A binder at this site had to cover exposed hydrophobic side chains on a helix while accommodating the charged groups around them, mostly arginine and lysine, and the polar strands alongside. The target was a Bacillus metalloregulatory transcription factor of the ArsR/SmtB family, and the binder was a 119-residue nanobody. All structures and binding changes were computed predictions, not measurements.

Target sequence: MKEMYEEITEVLKVLAHPIRLSLVEIMRKKGPTNATTMYGNLQMPQSTISRHLFKLRVAKIITGTRKGLEVFYEITENRTKAILSSLI

Starting nanobody: QVQLQESGGGLVQAGGSLRLSCAASGYTGTFDIMAWYRQAPGKEREFVAAIDWGGSTLYADSVKGRFTISRDNAKNTVYLQMNSLKPEDTAVYYCAARLDRGFGSYDYWGQGTQVTVSS

The predicted pose of the binder on its target:
Amino acid sequence: MKEMYEEITEVLKVLAHPIRLSLVEIMRKKGPTNATTMYGNLQMPQSTISRHLFKLRVAKIITGTRKGLEVFYEITENRTKAILSSLI
Amino acid sequence: QVQLQESGGGLVQAGGSLRLSCAASGYTGTFDIMAWYRQAPGKEREFVAAIDWGGSTLYADSVKGRFTISRDNAKNTVYLQMNSLKPEDTAVYYCAARLDRGFGSYDYWGQGTQVTVSS
């Protein structure tokens, strides 16, 4: 099996969740976004949002940059941006 | 240069336990993510567990409830407590550490430590 298909499959598996899709869409539209903004936009508990952000970070779909007391998240996976613009 | 060294692997009977350690040297800061991956013969490397600088954890479904990841940020060391081991857990276990500073993530990998679970 081609290594590229395994890599893309993993990205798709991680994106296949309503909360994670919503988070990535926020970041696609707004650019770098802090977790507080995401909690507010989705009206979900901080622990829930943080767990989904961590799954996205481990999969290298997003990166986090600490600025003072906050972390700002942004998409680093180019294929994710293309997928979202095609579907949403 | 950043180097990761795994230890604690070995041969164990099914149902047994092992504790893996991975110490990082050549870096005095705190890694954003430290993680364990494993690769069985003839299979793709797969994710096992990760922990971030703040202690949040993530586990693969196949190890959830049996494995526990922890870290000591002062020592730049990550641990994997593996309980209720199964023959299916047999693999080379790799430590990984990530610096995530906005531009490009850096992944550092250890050499791997063999874990063999006999029935």
């Amino acid at each position: 099996m081609k290594e590229m298909y395994e890599e893309i499959t993993e990205v798709l598996k991680v994106l296949a969740h309503p909360i994670r899709l919503s988070l990535v869409e926020i970041m696609r539209k707004k650019g770098p976004t802090n977790a507080t903004t995401m909690y507010g936009n989705l009206q979900m508990p901080q622990s829930t949002i943080s767990r989904h952000l961590f799954k996205l970070r481990v999969a290298k779909i997003i990166t986090g940059t600490r600025k003072g007391l906050e972390v700002f998240y942004e998409i680093t996976e180019n294929r994710t941006k293309a997928i979202l613009s095609s579907l949403i | 240069q950043v180097q990761l060294q795994e230890s604690g692997g070995g041969l164990v009977q099914a149902g047994g336990s092992l504790r893996l350690s991975c110490a990082a040297s050549g870096y005095t800061g705190t890694f954003d993510i430290m993680a364990w991956y494993r690769q069985a013969p003839g299979k793709e490397r797969e994710f096992v567990a990760a922990i971030d600088w703040g202690g949040s954890t993530l586990y693969a479904d196949s190890v959830k409830g049996r494995f526990t990841i922890s870290r000591d940020n002062a020592k730049n060391t990550v641990y994997l407590q593996m309980n209720s081991l199964k023959p299916e857990d047999t693999a080379v276990y790799y430590c990984a550490a990530r610096l995530d500073r906005g531009f490009g993530s850096y992944d550092y990998w250890g050499q791997g430590t063999q874990v063999t679970v006999s029935s």

Residues were numbered sequentially along each chain, without an antibody scheme. At the start, binder Ile33, Phe47, Ser56 and Leu58 covered the patch formed by target Phe54 and Val58. Binder Asp32 and Asp52 formed salt bridges with target Arg57, binder Arg98 and Asp107 met target Lys60, and binder Trp53 rested against target Arg66.

Trial 1 changed arginine 98 to methionine in CDR3. The variant was predicted to bind far less strongly than the start, which remained the running best. Arg98 had hydrogen-bonded to the backbone of target Arg57 and lain against target Lys60 despite their like charges. Methionine is long but cannot donate that bond, which may be why the variant could not be placed reliably.

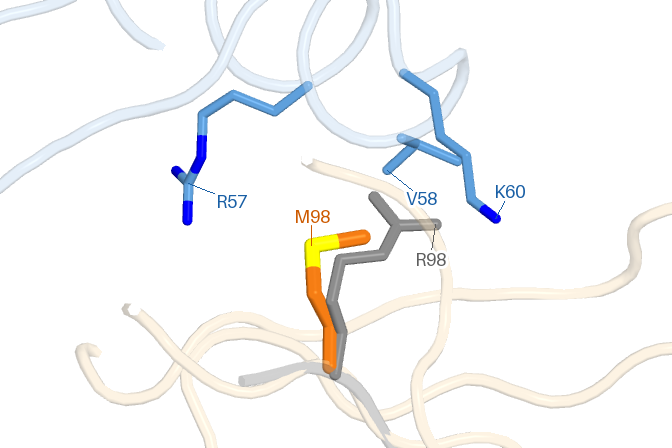
Arginine 98 to methionine, laid onto the earlier pose near target Arg57, Val58 and Lys60, with the old side chain gray, the new one orange and target residues blue. Only one of the repeated predictions is pictured each time, with dashes for its possible hydrogen bonds; some don't hold up in repeat predictions, and the text doesn't count them.

In trial 2, aspartate 100 to glycine in CDR3 rendered the nanobody less potent in predicted binding and was dropped. Asp100 had only grazed target Thr63, yet without it the binding geometry became uncertain. So slight a contact did not explain the loss, although glycine may have loosened the loop.

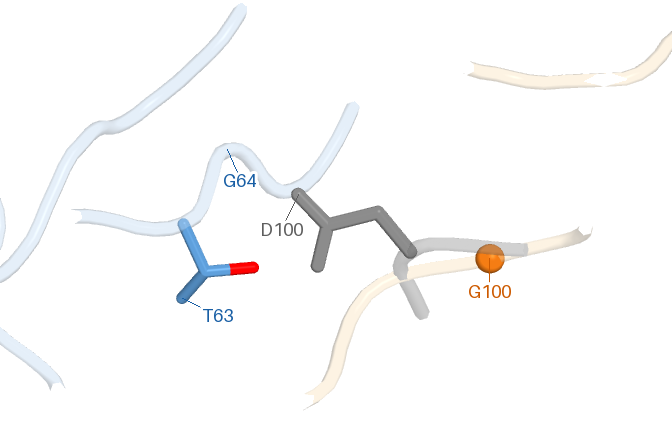
Aspartate 100 to glycine, laid onto the earlier pose beside target Thr63 and Gly64.

Trial 3 combined aspartate 32 to arginine in CDR1 with aspartate 107 to asparagine in CDR3. As a variant of the running best, this was a far weaker predicted binder and was set aside. The aspartates had formed salt bridges with target Arg57 and Lys60, respectively, and no dependable pose emerged without them. Removing negative charge opposite a basic surface was a plausible cause, but neither replacement could be singled out.

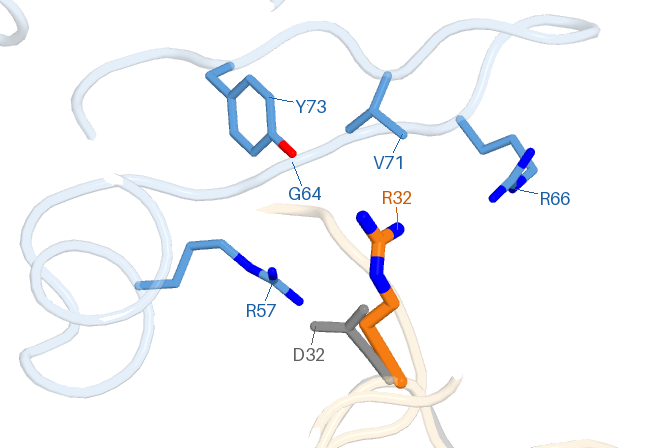
Aspartate 32 to arginine, laid onto the earlier pose near target Arg57, Arg66 and Tyr73.

Trial 4 changed phenylalanine 103 to glycine and aspartate 107 to glutamate, both in CDR3. Against the running best, predicted binding was better, and both were carried forward. Phe103 had made no steady contact, whereas Gly103 lightly touched target Thr63, Glu74 and Thr76. Glu107 kept the salt bridge with target Lys60. Losing the ring may have let the loop approach the strands, or the longer acid may have reached the lysine more comfortably.

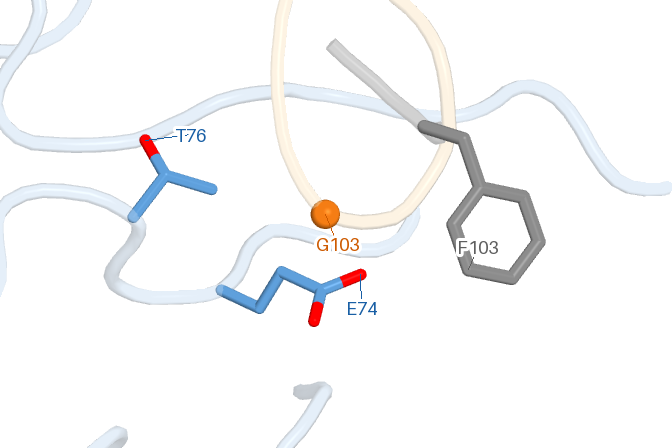
Phenylalanine 103 to glycine, with target Glu74 and Thr76.

Trial 5 paired glycine 54 to aspartate in CDR2 with glycine 102 to histidine in CDR3. The variant was expected to bind more strongly and became the running best. Position 54 had no steady contact before or after. Gly102 had only brushed target Thr65 and Glu74, but His102 hydrogen-bonded to Glu74 and, through its backbone, to Thr65. Binder Asp32 also gained a salt bridge with target Arg66, and binder Ala50 settled against target Val58. The histidine offered the more direct explanation, though its effect was not isolated.

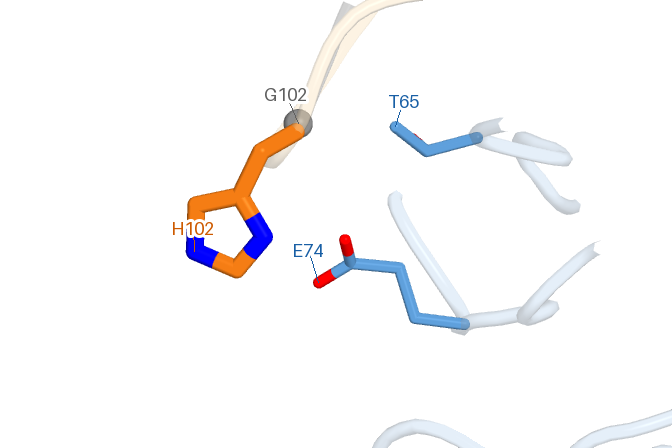
Glycine 102 to histidine, with target Thr65 and Glu74.

In trial 6, serine 56 to isoleucine in CDR2 and arginine 98 to tyrosine rendered the nanobody far less potent in modelled binding, and neither was kept. Ser56 had skimmed target Phe54, while Arg98 had hydrogen-bonded to the backbone of target Arg57 and Val58. The variant had no trustworthy pose. Given trial 1, losing the arginine was the likelier cause.

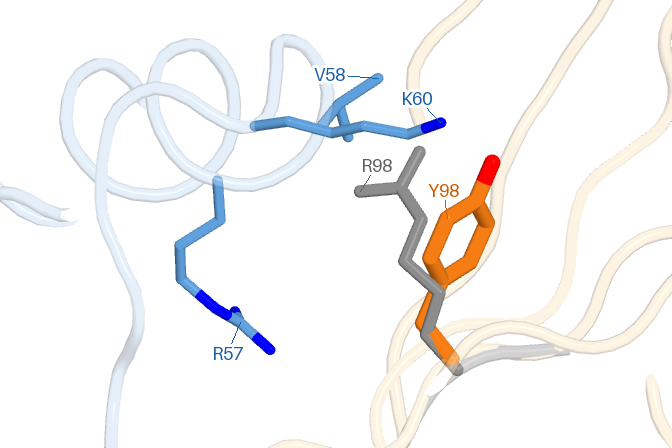
Arginine 98 to tyrosine, laid onto the earlier pose near target Arg57, Val58 and Lys60.

Trial 7 changed serine 105 to aspartate in CDR3. This variant of the running best was a far weaker predicted binder and was discarded. Ser105 had made only glancing contact with target Thr63, and the variant's placement was uncertain. The contacts left the size of the loss unexplained, though a carboxylate may have been hard to accommodate so near the strands.

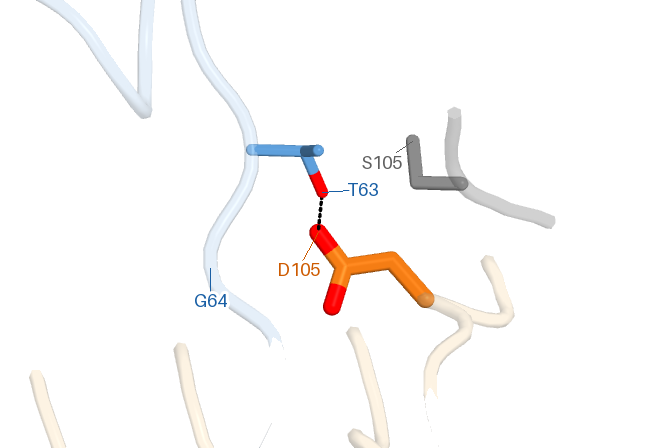
Serine 105 to aspartate, with target Thr63 and Gly64.

Trial 8 changed tryptophan 53 to aspartate in CDR2. Compared with the running best, computed binding was far worse, so tryptophan stayed. Both side chains merely grazed target Arg66, and the new acid formed no salt bridge with it. Meanwhile binder Asp32 lost its bridge to target Arg66, binder Asp52 lost its bridge to target Arg57, and binder Ala50 left target Val58. The ring therefore seemed to support the contacts around it.

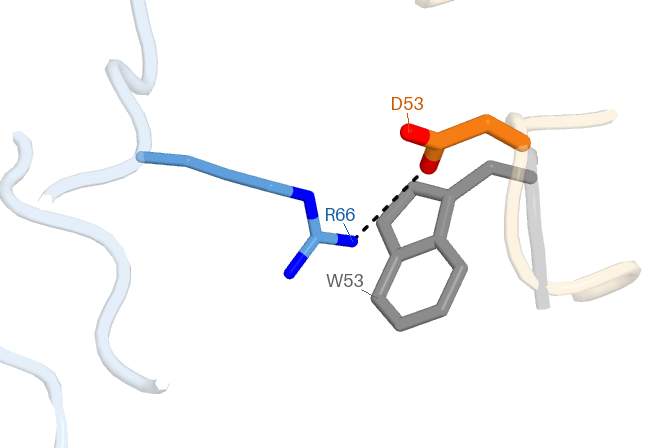
Tryptophan 53 to aspartate, with target Arg66.

Trial 9 combined histidine 102 to asparagine with glutamate 107 to tryptophan. The variant was predicted to bind far less strongly and was not kept. Asn102 hydrogen-bonded to target Thr65 but lacked the histidine's bond to target Glu74. Trp107 lay against target Val58 and Lys60, giving up the salt bridge. Binder Arg98 exchanged its bond to the target backbone at Val58 for one at Ile62, and binder Ala50 and Leu58 lost their packing against that valine. The bulky ring may have disturbed this patch, in addition to the polar contacts lost.

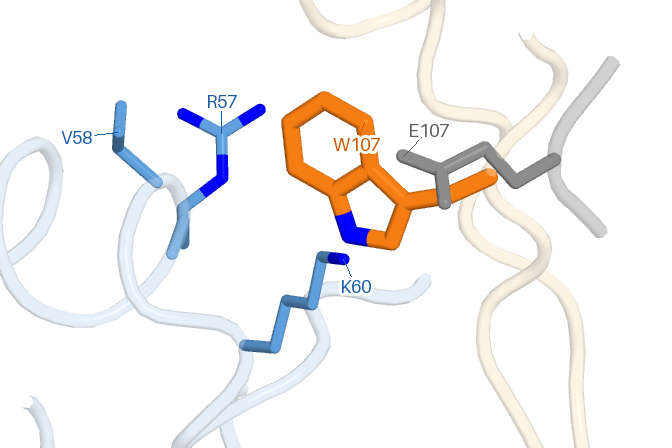
Glutamate 107 to tryptophan, with target Arg57, Val58 and Lys60.

In trial 10, aspartate 100 to glutamate rendered the nanobody more potent in predicted binding and was carried forward. By this stage Asp100 had a salt bridge with target Arg57 and rested against target Thr63. Glu100 kept both, added packing against Arg57 and hydrogen-bonded to the backbone of target Gly64. The reach of an extra methylene apparently outweighed the loss of the bridge between binder Asp32 and target Arg66.

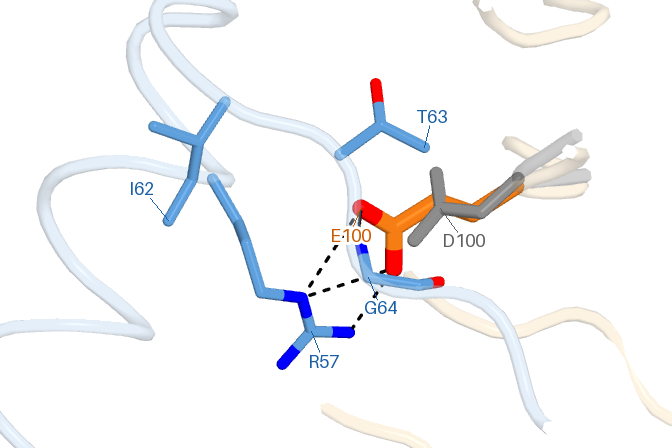
Aspartate 100 to glutamate, with target Arg57, Ile62, Thr63 and Gly64.

Trial 11 changed arginine 98 to tryptophan and glycine 103 to asparagine. As a variant of the running best, this was a far weaker modelled binder and was dropped. The pose shifted, and Trp98 lay against target Phe54 without the arginine's bonds to the target backbone. The backbone of Gly103 had bonded to target Glu74, but Asn103 made no steady contact, and binder His102 lost its bond to that glutamate too. Either replacement could have displaced the loop.

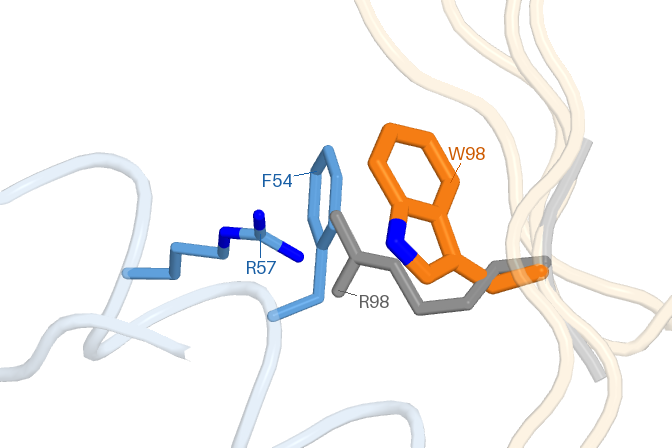
Arginine 98 to tryptophan near target Phe54 and Arg57, with the old binder laid onto the new pose.

Trial 12 changed arginine 98 to aspartate. Predicted binding was far worse than for the running best, which stood. An acid might have seemed a better neighbor for target Lys60, but no reliable complex emerged. The arginine's bonds to the target backbone at Arg57 and Val58 apparently mattered more than any repulsion from the lysine.

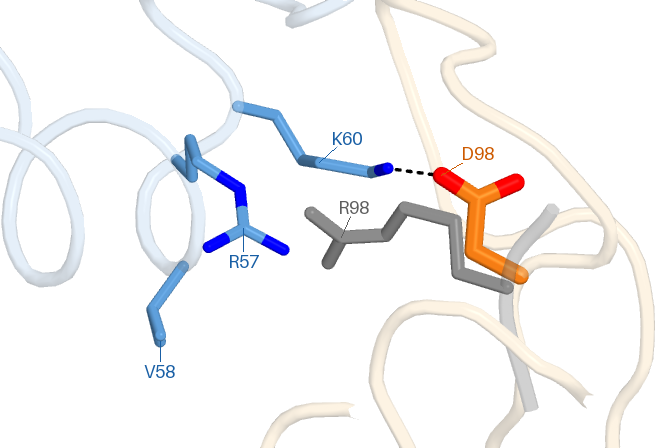
Arginine 98 to aspartate, with target Arg57, Val58 and Lys60.

Trial 13 paired histidine 102 to asparagine with glycine 103 to tyrosine. The variant was expected to bind less strongly and was set aside. His102 and Gly103 had both hydrogen-bonded to target Glu74. Asn102 instead bonded to and leaned against target Thr65, while Tyr103 found no steady partner. The threonine contact seemed a poor exchange for the hold on the glutamate.

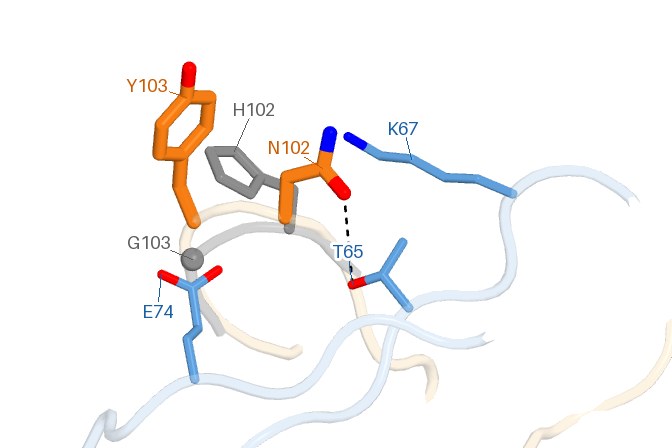
Histidine 102 to asparagine and glycine 103 to tyrosine, with target Thr65, Lys67 and Glu74.

In trial 14, aspartate 32 to arginine and glycine 103 to glutamate rendered the nanobody less potent in computed binding, and neither was retained. Asp32 had lightly touched target Arg57, whereas Arg32 brought positive charge close to target Arg57 and Arg66. Glu103 lacked the glycine's backbone bond to target Glu74, and binder Glu100 lost its contacts with target Thr63 and Gly64. Both repulsion and a disturbed CDR3 may have contributed.

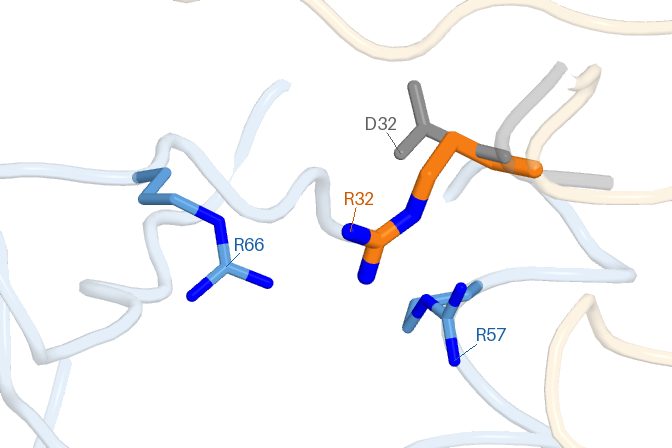
Aspartate 32 to arginine, with target Arg57 and Arg66.

Trial 15 combined glutamate 100 to serine with histidine 102 to lysine. The result was a weaker predicted binder than the running best and was discarded. Ser100 hydrogen-bonded to target Thr63, as did the backbone of binder Gly104, but the glutamate's links to target Arg57 and Gly64 were gone. Lys102 only brushed target Thr65 and Glu74, forming no salt bridge in place of the histidine's hydrogen bond. The new bonds apparently did not make up for the old ones.

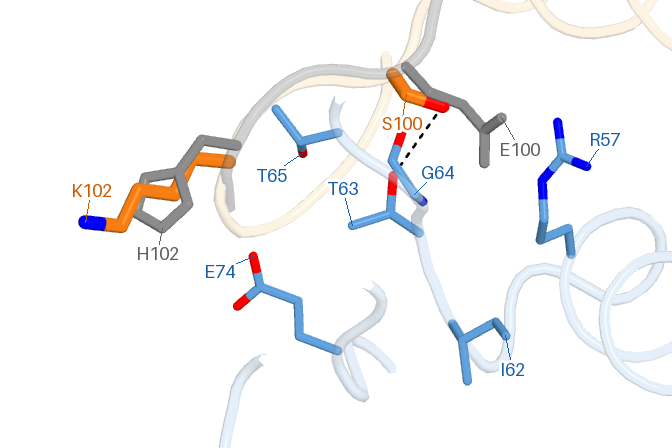
Glutamate 100 to serine and histidine 102 to lysine, with target Arg57, Thr63, Gly64, Thr65 and Glu74.

Trial 16 changed glutamate 100 to histidine. Against the running best, modelled binding was worse, so glutamate stayed. His100 hydrogen-bonded to target Arg57 and lay against target Gly64, while target Arg66 gained bonds to the binder backbone at positions 100 and 101 and a bridge to binder Asp32. However, position 100 lost its salt bridge, and binder His102 and Gly103 lost their bonds to target Glu74. Those interactions seemed worth more than the ones gained.

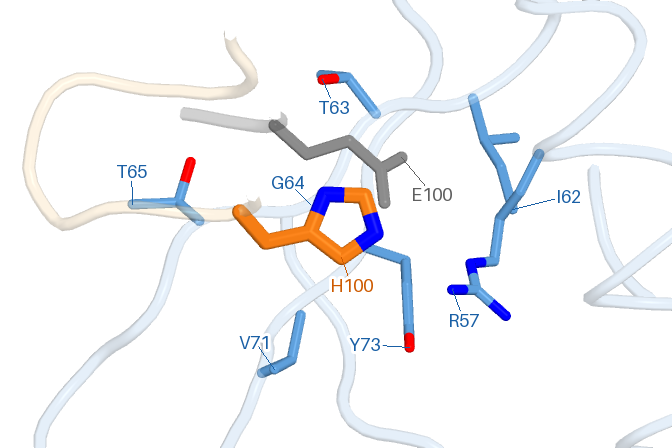
Glutamate 100 to histidine, with target Arg57, Thr63, Gly64 and Thr65.

Trial 17 changed serine 56 to glycine and glutamate 100 to aspartate. The variant was predicted to bind less strongly and was dropped. Position 56 skimmed target Phe54 either way. Asp100 kept the salt bridge with target Arg57 but no longer bonded to the backbone of target Gly64. In light of trial 10, the shorter acid could have accounted for the loss.

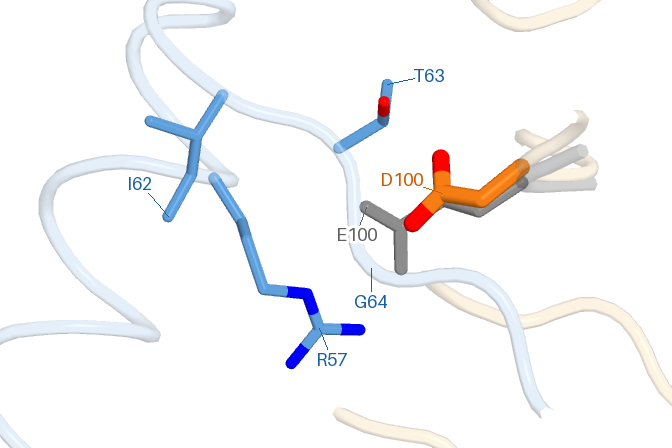
Glutamate 100 to aspartate, with target Arg57, Ile62, Thr63 and Gly64.

In trial 18, isoleucine 33 to glutamate in CDR1 rendered the nanobody far less potent in predicted binding and was not kept. Ile33 had nestled against target Phe54 and Arg57, and the variant could not be positioned with confidence. Despite the nearby arginine, this spot seemed to need nonpolar packing, probably because burying a carboxylate beside an aromatic ring is costly.

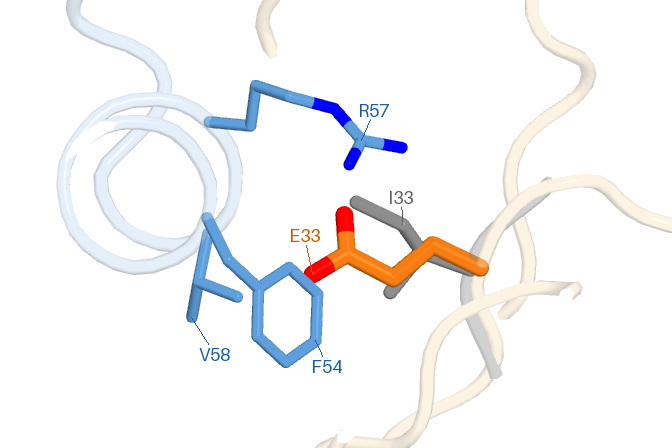
Isoleucine 33 to glutamate, laid onto the earlier pose near target Phe54, Arg57 and Val58.

Trial 19 paired threonine 57 to aspartate in CDR2 with glutamate 100 to tryptophan. As a variant of the running best, this was a far weaker computed binder and was set aside. Binder Thr57 had grazed target Phe54, while Asp57 bonded through its backbone to target Arg51. Trp100 spread across target Arg57, Gly64, Arg66 and Val71 without the glutamate's polar bonds, and binder His102 and Gly103 lost their bonds to target Glu74. Broader packing apparently did not compensate, although the two replacements were not separated.

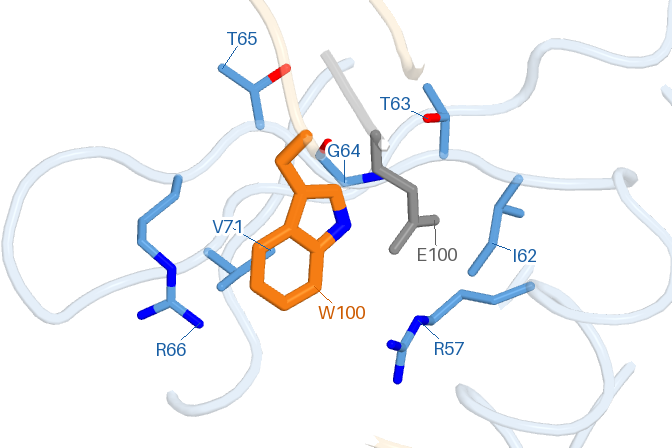
Glutamate 100 to tryptophan, with target Arg57, Gly64, Arg66 and Val71.

The best design of the series was that of trial 10, which had a confidently modelled interface and was predicted to bind far better than the start. It carried glycine 54 to aspartate, aspartate 100 to glutamate, glycine 102 to histidine, phenylalanine 103 to glycine and aspartate 107 to glutamate.

Final sequence: QVQLQESGGGLVQAGGSLRLSCAASGYTGTFDIMAWYRQAPGKEREFVAAIDWDGSTLYADSVKGRFTISRDNAKNTVYLQMNSLKPEDTAVYYCAARLERHGGSYEYWGQGTQVTVSS

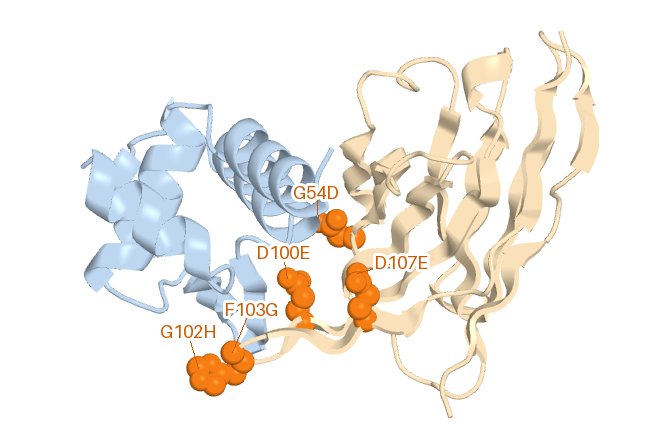
The whole final complex, with the target pale blue, the binder pale orange and the side chains that differ from the start as orange spheres.

The predictions favored a binder with nonpolar cover over target Phe54 and Val58, supplied here by Ile33, Phe47, Ala50 and Leu58, of which only Ile33 was varied. Around that patch they favored arginine at binder position 98 to bond to the target backbone, and glutamate at 100, long enough to reach both target Arg57 and Gly64. Acids at binder positions 52 and 107 paired with target Arg57 and Lys60. Binder His102 and Gly103 held target Glu74, although neither was tested alone, and binder Trp53 seemed to support neighboring contacts.

The predictions argued against replacing binder Arg98, putting acids at binder positions 33, 53 or 105, or giving up the bonds to target Glu74 for contacts elsewhere. Less certainly, because they came in paired replacements, arginine at binder position 32, tryptophan at 100 or 107 and side chains at 103 were also disfavored. Negative charge appeared to suit this basic site chiefly where it could reach a specific partner.